Researcher: The target is prefoldin subunit beta from a Thermoprotei archaeon.

Target sequence: MSTTIDLRNLPPHLQAEIGRLQQLQEQLQMLIMRRQQWENELREIESAISELEKISENTPVYKIAGPILVASTRDKALQDLKERREIVELHIKTLSRQESLLRKQIEELSKKVSEELSRLRQQAQQTAG

Starting minibinder: NGFDVYLGAGDDSAAELRELIRSAEELLRRTTNPSYRETVENYIRAVRAALRRAEERERRAAA

Predicted complex (target, then binder):
Amino acid sequence: MSTTIDLRNLPPHLQAEIGRLQQLQEQLQMLIMRRQQWENELREIESAISELEKISENTPVYKIAGPILVASTRDKALQDLKERREIVELHIKTLSRQESLLRKQIEELSKKVSEELSRLRQQAQQTAG
Amino acid sequence: NGFDVYLGAGDDSAAELRELIRSAEELLRRTTNPSYRETVENYIRAVRAALRRAEERERRAAA
Repeated sequence: MSTTIDLRNLPPHLQAEIGRLQQLQEQLQMLIMRRQQWENELREIESAISELEKISENTPVYKIAGPILVASTRDKALQDLKERREIVELHIKTLSRQESLLRKQIEELSKKVSEELSRLRQQAQQTAG
Repeated sequence: NGFDVYLGAGDDSAAELRELIRSAEELLRRTTNPSYRETVENYIRAVRAALRRAEERERRAAA
């Protein structure tokens, strides 16, 4: 025997909670995706720093500035990359913190919805008897 | 700014937000690139807005 719950038959407050749960899950996916983009940039920055540390201080280097390349020095490029690394790490830390908080909210709401659904199923079984 | 979206929605404690501000102020002091400085300043502004909301929440809960 299949037990099927039609969302349209649930009390309005439970319908709203399920909708909010779906919204929180969508928001979490967006945070994860943005954090992954910053982590990709972090890996590129660390690779560039590693390569710059291998060359002499007199080796000419170039940085990308939109559609053009701009001449720079190894030491200036290293300083800029190390500063940029800190900015990227700030973004990653912020998103990770919000992901953690959002995961806790989703867990709490999911548990509440699950408990309310179980109570309604039990009530329906008792009255159908 | 993207920071406002993510920092304003949470249940962060005021103590945690003050710690974020202190850490960001240290980062700002060692940041020389003007664009990166602007980013850190925007972050600090967003955390301060969140801190004001957290302080109000904690005052209401204590009353």

Modeller: All structures and binding outcomes here are predictions drawn from modelled interfaces, not measurements.

Researcher: How does the first trial, F3W/D4N, fare?

Modeller: It outperforms the starting design in silico and becomes the parent. In binder helix 1, F3 touches only target H91, whereas W3 also reaches L90 and T94. Position 4 has no steady contact either way, so the broader ring probably explains the gain, though neither mutation is tested alone.

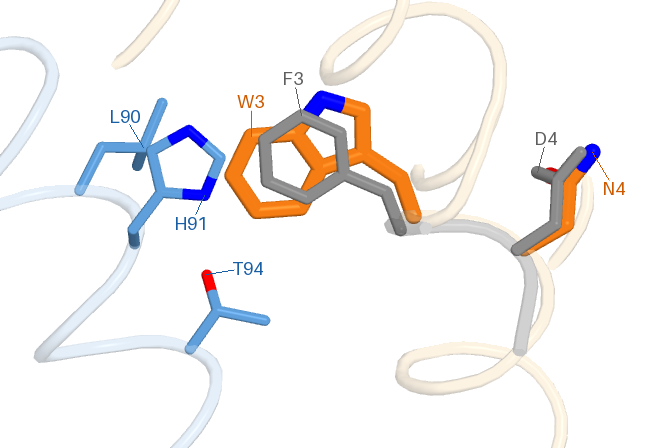
F3W/D4N beside target L90, H91 and T94, with old side chains gray, new ones orange and target residues blue. The close-ups each come from a single predicted structure, whose polar contacts are dashed; the text follows the consensus of the predictions, so the two can differ.

Researcher: What about N1S/Y43F?

Modeller: It underperforms the parent by a wide margin in silico. Without its hydroxyl, residue 43 in binder helix 3 keeps target L90 and adds T94, but binder Y6 loses its backbone hydrogen bond to target Q98. Position 1 stays unengaged, making the missing hydroxyl the likelier cause.

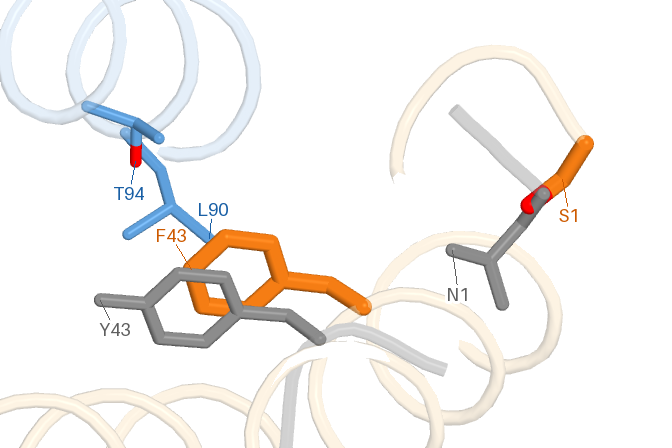
N1S/Y43F, shown with target L90 and T94.

Researcher: And D12L/E16D/V40L?

Modeller: This outperforms the parent in silico and replaces it. Binder loop residue 12 trades a salt bridge with target R97 for packing against R97 and Q98, while D16 in helix 2 preserves its own bridge to R97. In helix 3, L40 rests on target I87, which valine only grazed. Better nonpolar packing plausibly helps, but the mutations share the credit.

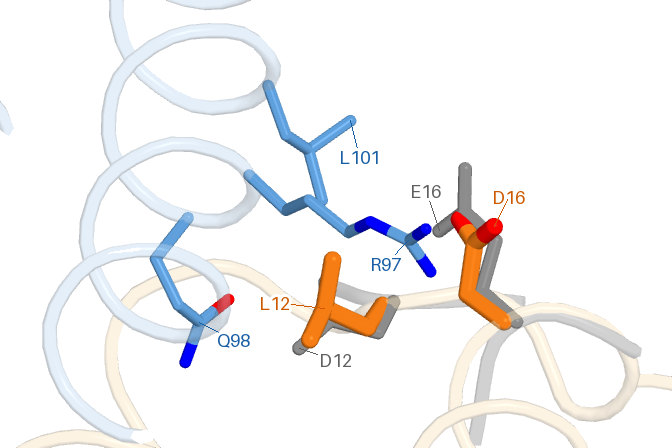
D12L/E16D near target R97, Q98 and L101, with the old binder laid onto the new pose.

Researcher: What does L27I/A46Q do?

Modeller: It matches the parent in silico and is not kept. In binder helix 2, residue 27 holds on to target E86 and exchanges I87 for L90, apparently an even trade between nonpolar neighbours. Position 46 has no steady contact before or after.

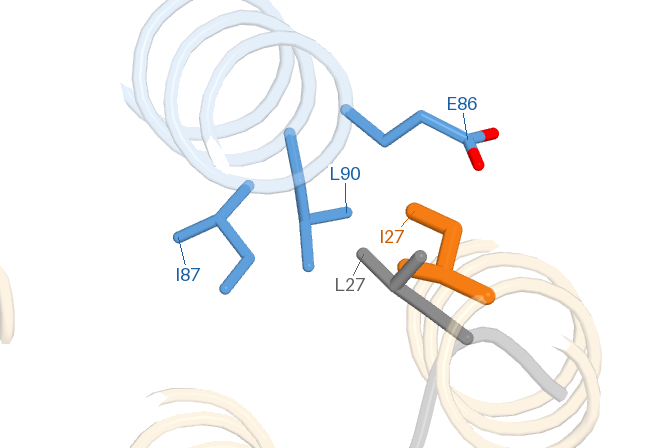
L27I beside target E86, I87 and L90.

Researcher: How about G8N/A9L, in binder helix 1?

Modeller: The result is level in silico, so the parent stays. N8, like glycine, only brushes the target. L9 gives up alanine's packing on target Q27 and L31, while binder Y6 gains a hydrogen bond to target H91, which may compensate.

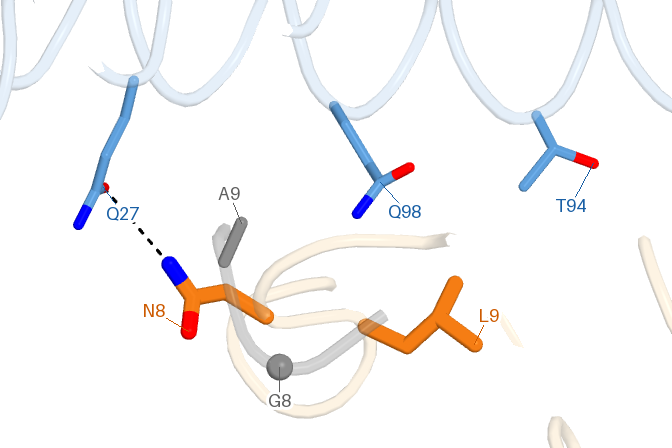
G8N/A9L near target Q27, T94 and Q98, with the old binder laid onto the new pose.

Researcher: And V5P/L27I?

Modeller: It ties in silico and is set aside. Binder I27 again swaps target I87 for L90. P5 loses valine's contact with target M30, and binder Y6 and L7 lose their backbone hydrogen bonds to target Q98. The contacts do not explain why this costs so little.

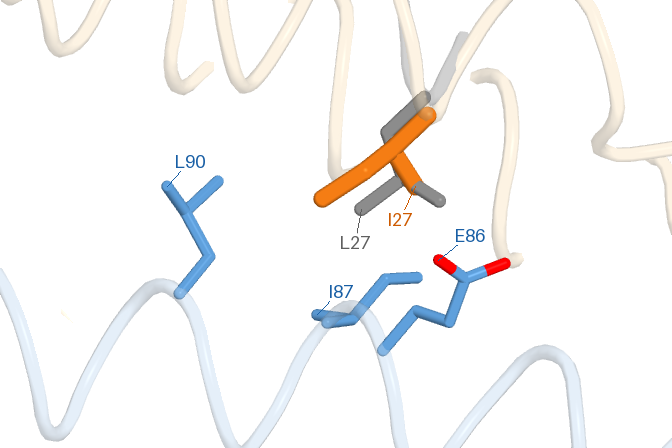
L27I with target E86, I87 and L90.

Researcher: What happens with Y36K/T39K/L40F, in binder helix 3?

Modeller: It underperforms severely in silico, and no reliable bound arrangement emerges. In the parent, Y36 lies across target D80, E83, R84 and I87, T39 skims I87 and H91, and L40 meets I87. Lysines near target R84 or crowding by phenylalanine could be responsible.

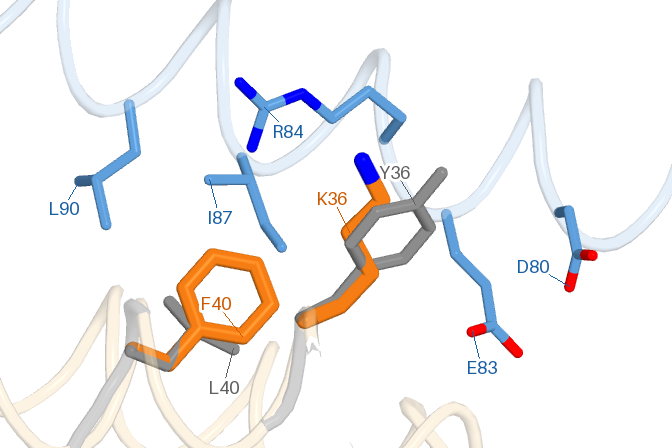
Y36K/L40F laid onto the parent's pose, near target D80, E83, R84, I87 and L90.

Researcher: What of E19M/N33F?

Modeller: That pair underperforms in silico. Binder loop residue 33 keeps its backbone hydrogen bond to target E83 and adds packing on K76, Q79, D80 and E83. In helix 2, however, M19 merely leans on target R97, where glutamate formed salt bridges with K93 and R97. The lost charge pairing may outweigh the added surface.

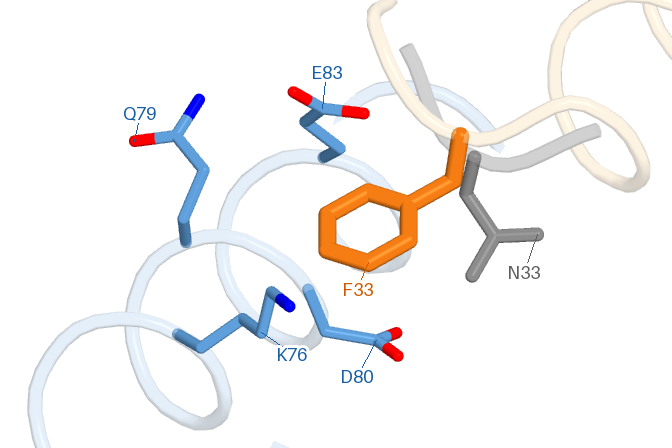
N33F beside target K76, Q79, D80 and E83.

Researcher: How does L12I/T31R compare?

Modeller: In silico, it underperforms heavily. Binder loop residue 31, previously marginal, gains salt bridges to target E83 and E86. Yet residue 12 shifts from target R97 toward L101, and binder D16 loses its bridge to R97. Isoleucine branches nearer the backbone than leucine and may fit poorly here, though its effect is not isolated.

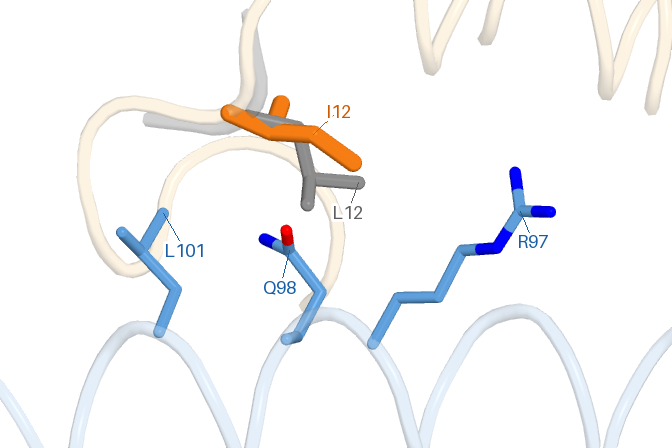
L12I beside target R97, Q98 and L101.

Researcher: And E19W/L40W?

Modeller: It greatly underperforms in silico, leaving the binder's placement uncertain. Binder residue 19 loses the charge that paired with target K93 and R97, and tryptophan may be too bulky for leucine's place against target I87. Either could disrupt the fit.

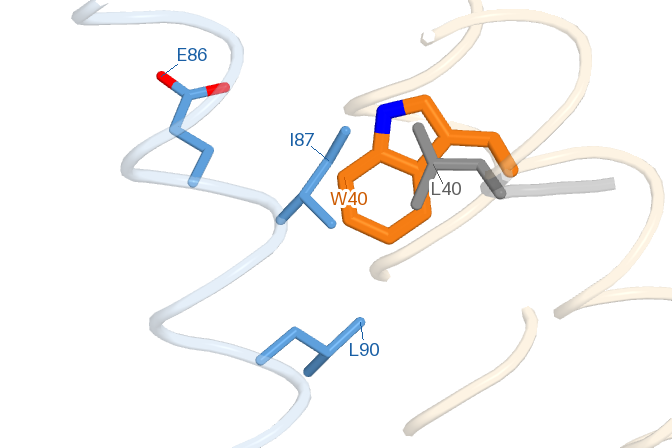
L40W near target E86, I87 and L90.

Researcher: What about the binder loop mutations T32Y/N33R?

Modeller: They underperform in silico. Both positions keep their backbone hydrogen bonds to target E83, but Y32 loses threonine's side-chain bonds to Q79 and E83. R33 gains a salt bridge with target D80 while approaching the like-charged K63. A short hydroxyl side chain seems better suited to position 32.

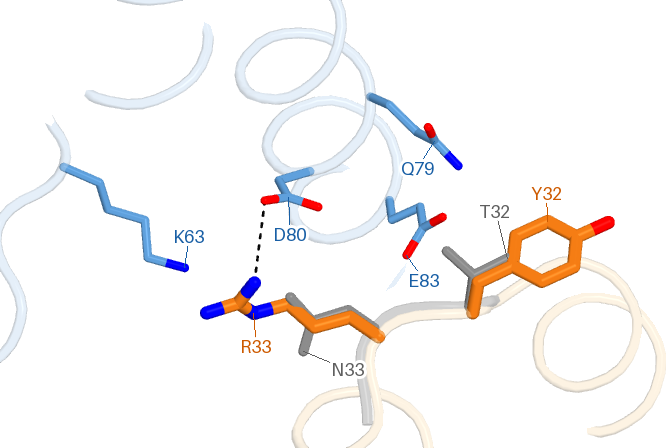
T32Y/N33R beside target K63, Q79, D80 and E83.

Researcher: How does W3F/D11E/L27W do?

Modeller: It underperforms sharply in silico. Binder F3 retains target H91 but loses T94 and L95, W27 retains E86 but loses I87, and loop residue 11 stays peripheral. Binder V5 and A9 also lose packing, suggesting that the smaller ring anchors helix 1 less well, though W27 may contribute.

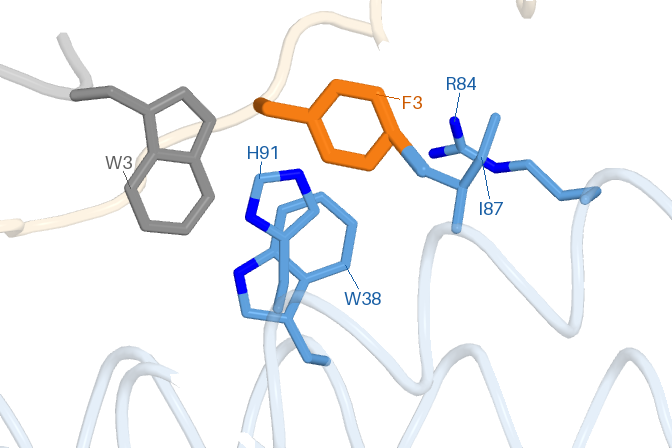
W3F with target W38, R84, I87 and H91, the old binder laid onto the new pose.

Researcher: And E19R/L20I, in binder helix 2?

Modeller: This variant underperforms in silico. Reversing the charge at 19 removes the salt bridges to target K93 and R97. I20 only grazes target T94, where leucine sat against K93 and T94. Both charge and shape appear less suited to this basic patch.

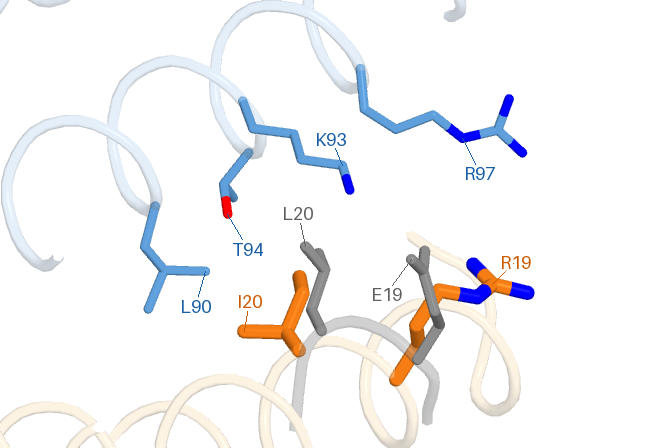
E19R/L20I near target L90, K93, T94 and R97.

Researcher: What comes of D11K/A24G?

Modeller: It performs like the parent in silico and is not adopted. Binder residue 11 hovers near target Q98 and L101 with either charge, and residue 24 in helix 2 hardly reaches L90 in either form. Such marginal positions probably have latitude.

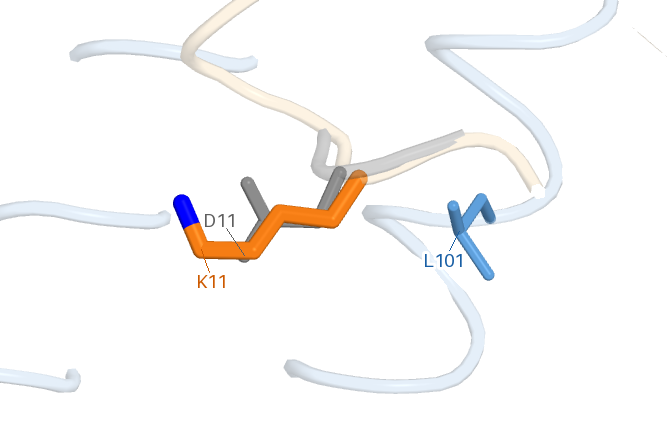
D11K near target L101.

Researcher: And N33D/Y36N/L40V?

Modeller: It draws level in silico, leaving the parent in place. Binder D33 pairs with target K63 but sits near the like-charged D80. N36 replaces some of tyrosine's packing with hydrogen bonds to target E83 and the D80 backbone, still touching R84 and I87. V40 keeps contact with I87. Polar bonds may make up for the lost ring.

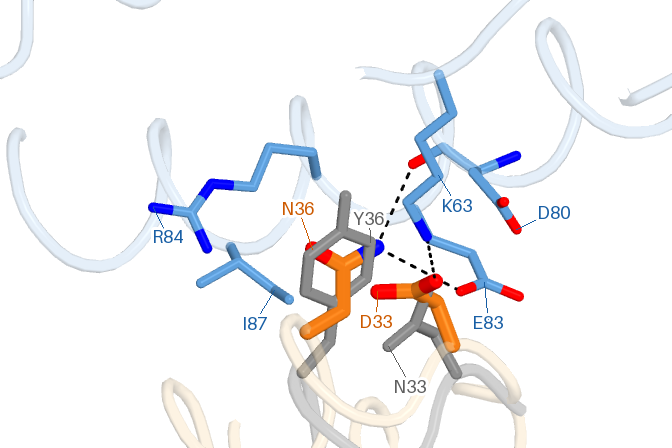
N33D/Y36N beside target K63, D80, E83, R84 and I87.

Researcher: How about L20Q/N33D?

Modeller: It underperforms drastically in silico, with no dependable pose. The parent's L20 lies against target K93 and T94, and its N33 backbone bonds to E83. Since N33D is tolerated in the previous combination, suspicion falls on putting polar glutamine in leucine's packing site.

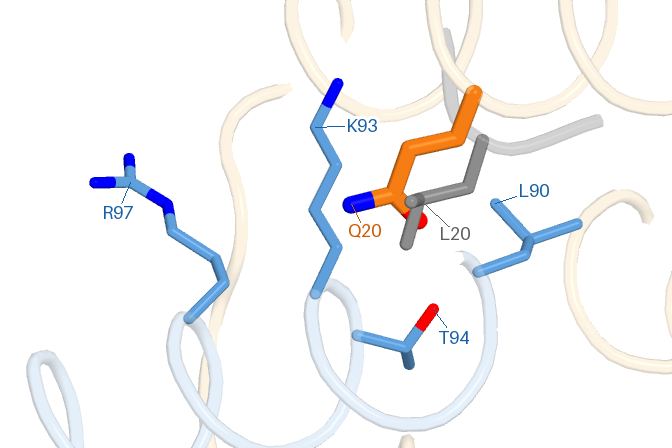
L20Q near target L90, K93, T94 and R97.

Researcher: What does A9I/L12K give?

Modeller: A design that underperforms by far in silico. Binder I9 keeps target Q27 and L31 and adds a backbone hydrogen bond to Q98. K12 keeps target Q98 but loses R97, perhaps through repulsion between positive charges. Binder L7 also loses its backbone bond to Q98.

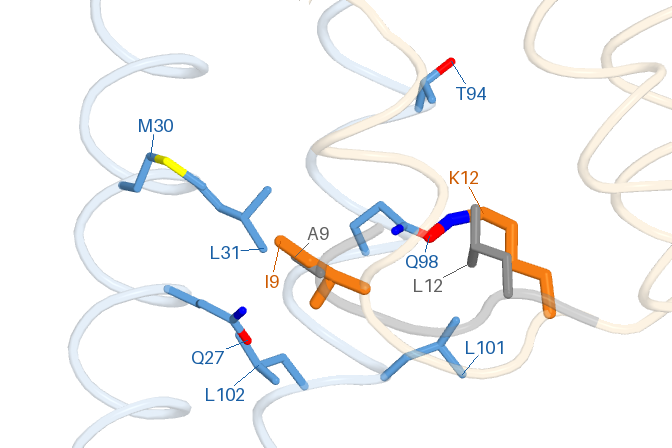
A9I/L12K among target Q27, M30, L31, T94, Q98, L101 and L102.

Researcher: And W3F/D11N/L12E?

Modeller: It underperforms the parent in silico. Binder F3 leaves tryptophan's site on target H91, T94 and L95 and just brushes R34. E12 moves from target R97 and Q98 to L101, while N11 gains a hydrogen bond to Q105. The new contacts seem insufficient to replace the lost packing.

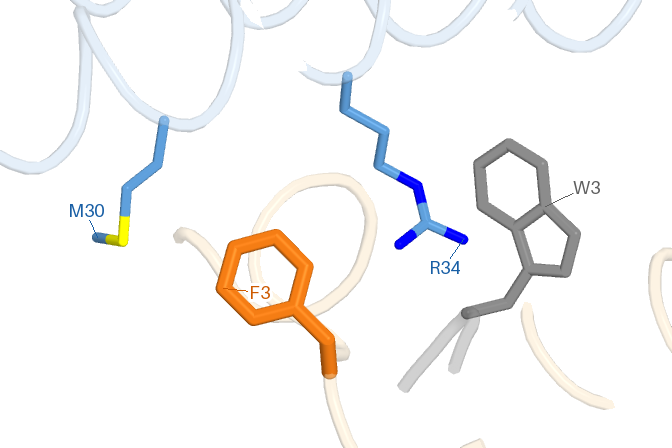
W3F near target M30 and R34, with the old binder laid onto the new pose.

Researcher: Which design is best overall?

Modeller: The one carrying F3W/D4N and D12L/E16D/V40L, which far outperforms the starting design in silico.

Final sequence: NGWNVYLGAGDLSAADLRELIRSAEELLRRTTNPSYRETLENYIRAVRAALRRAEERERRAAA

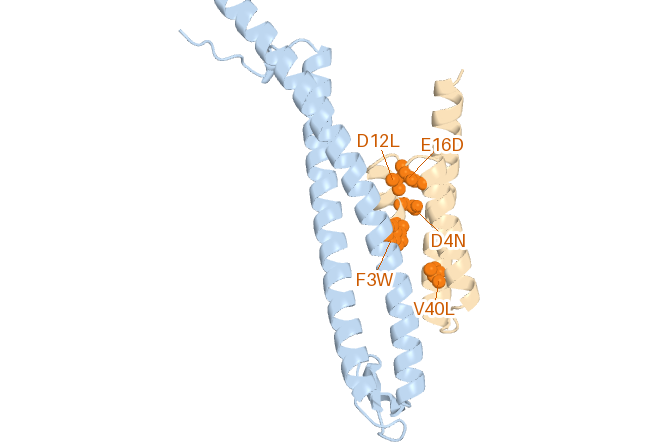
The final complex, with the target pale blue, the binder pale orange and side chains that differ from the start as orange spheres.

Researcher: What does this target want from a binder?

Modeller: The predictions favor nonpolar packing along the target helix from I87 to Q98, flanked by polar partners. Because the mutations come in groups, individual preferences are inferences. Binder position 3 favors tryptophan over target H91, T94 and L95, with nearby Y6 covering M30, L31 and R34. Leucine suits binder position 12 against target R97 and Q98, position 20 against K93 and T94, and position 40 against I87. Acidic side chains at binder 16 and 19 complement the target's K93/R97 patch. Binder T32 and Y43 are best retained, hydrogen bonding to target Q79/E83 and T94 respectively.

The predictions leave room for either charge at binder position 11, isoleucine at 27 and, in one combination, asparagine at 36. They disfavor designs with aromatics at 40, charged residues or isoleucine at 12, glutamine or isoleucine at 20, no acid at 19, or bulky replacements in the loop from 31 to 33, even when those add contacts.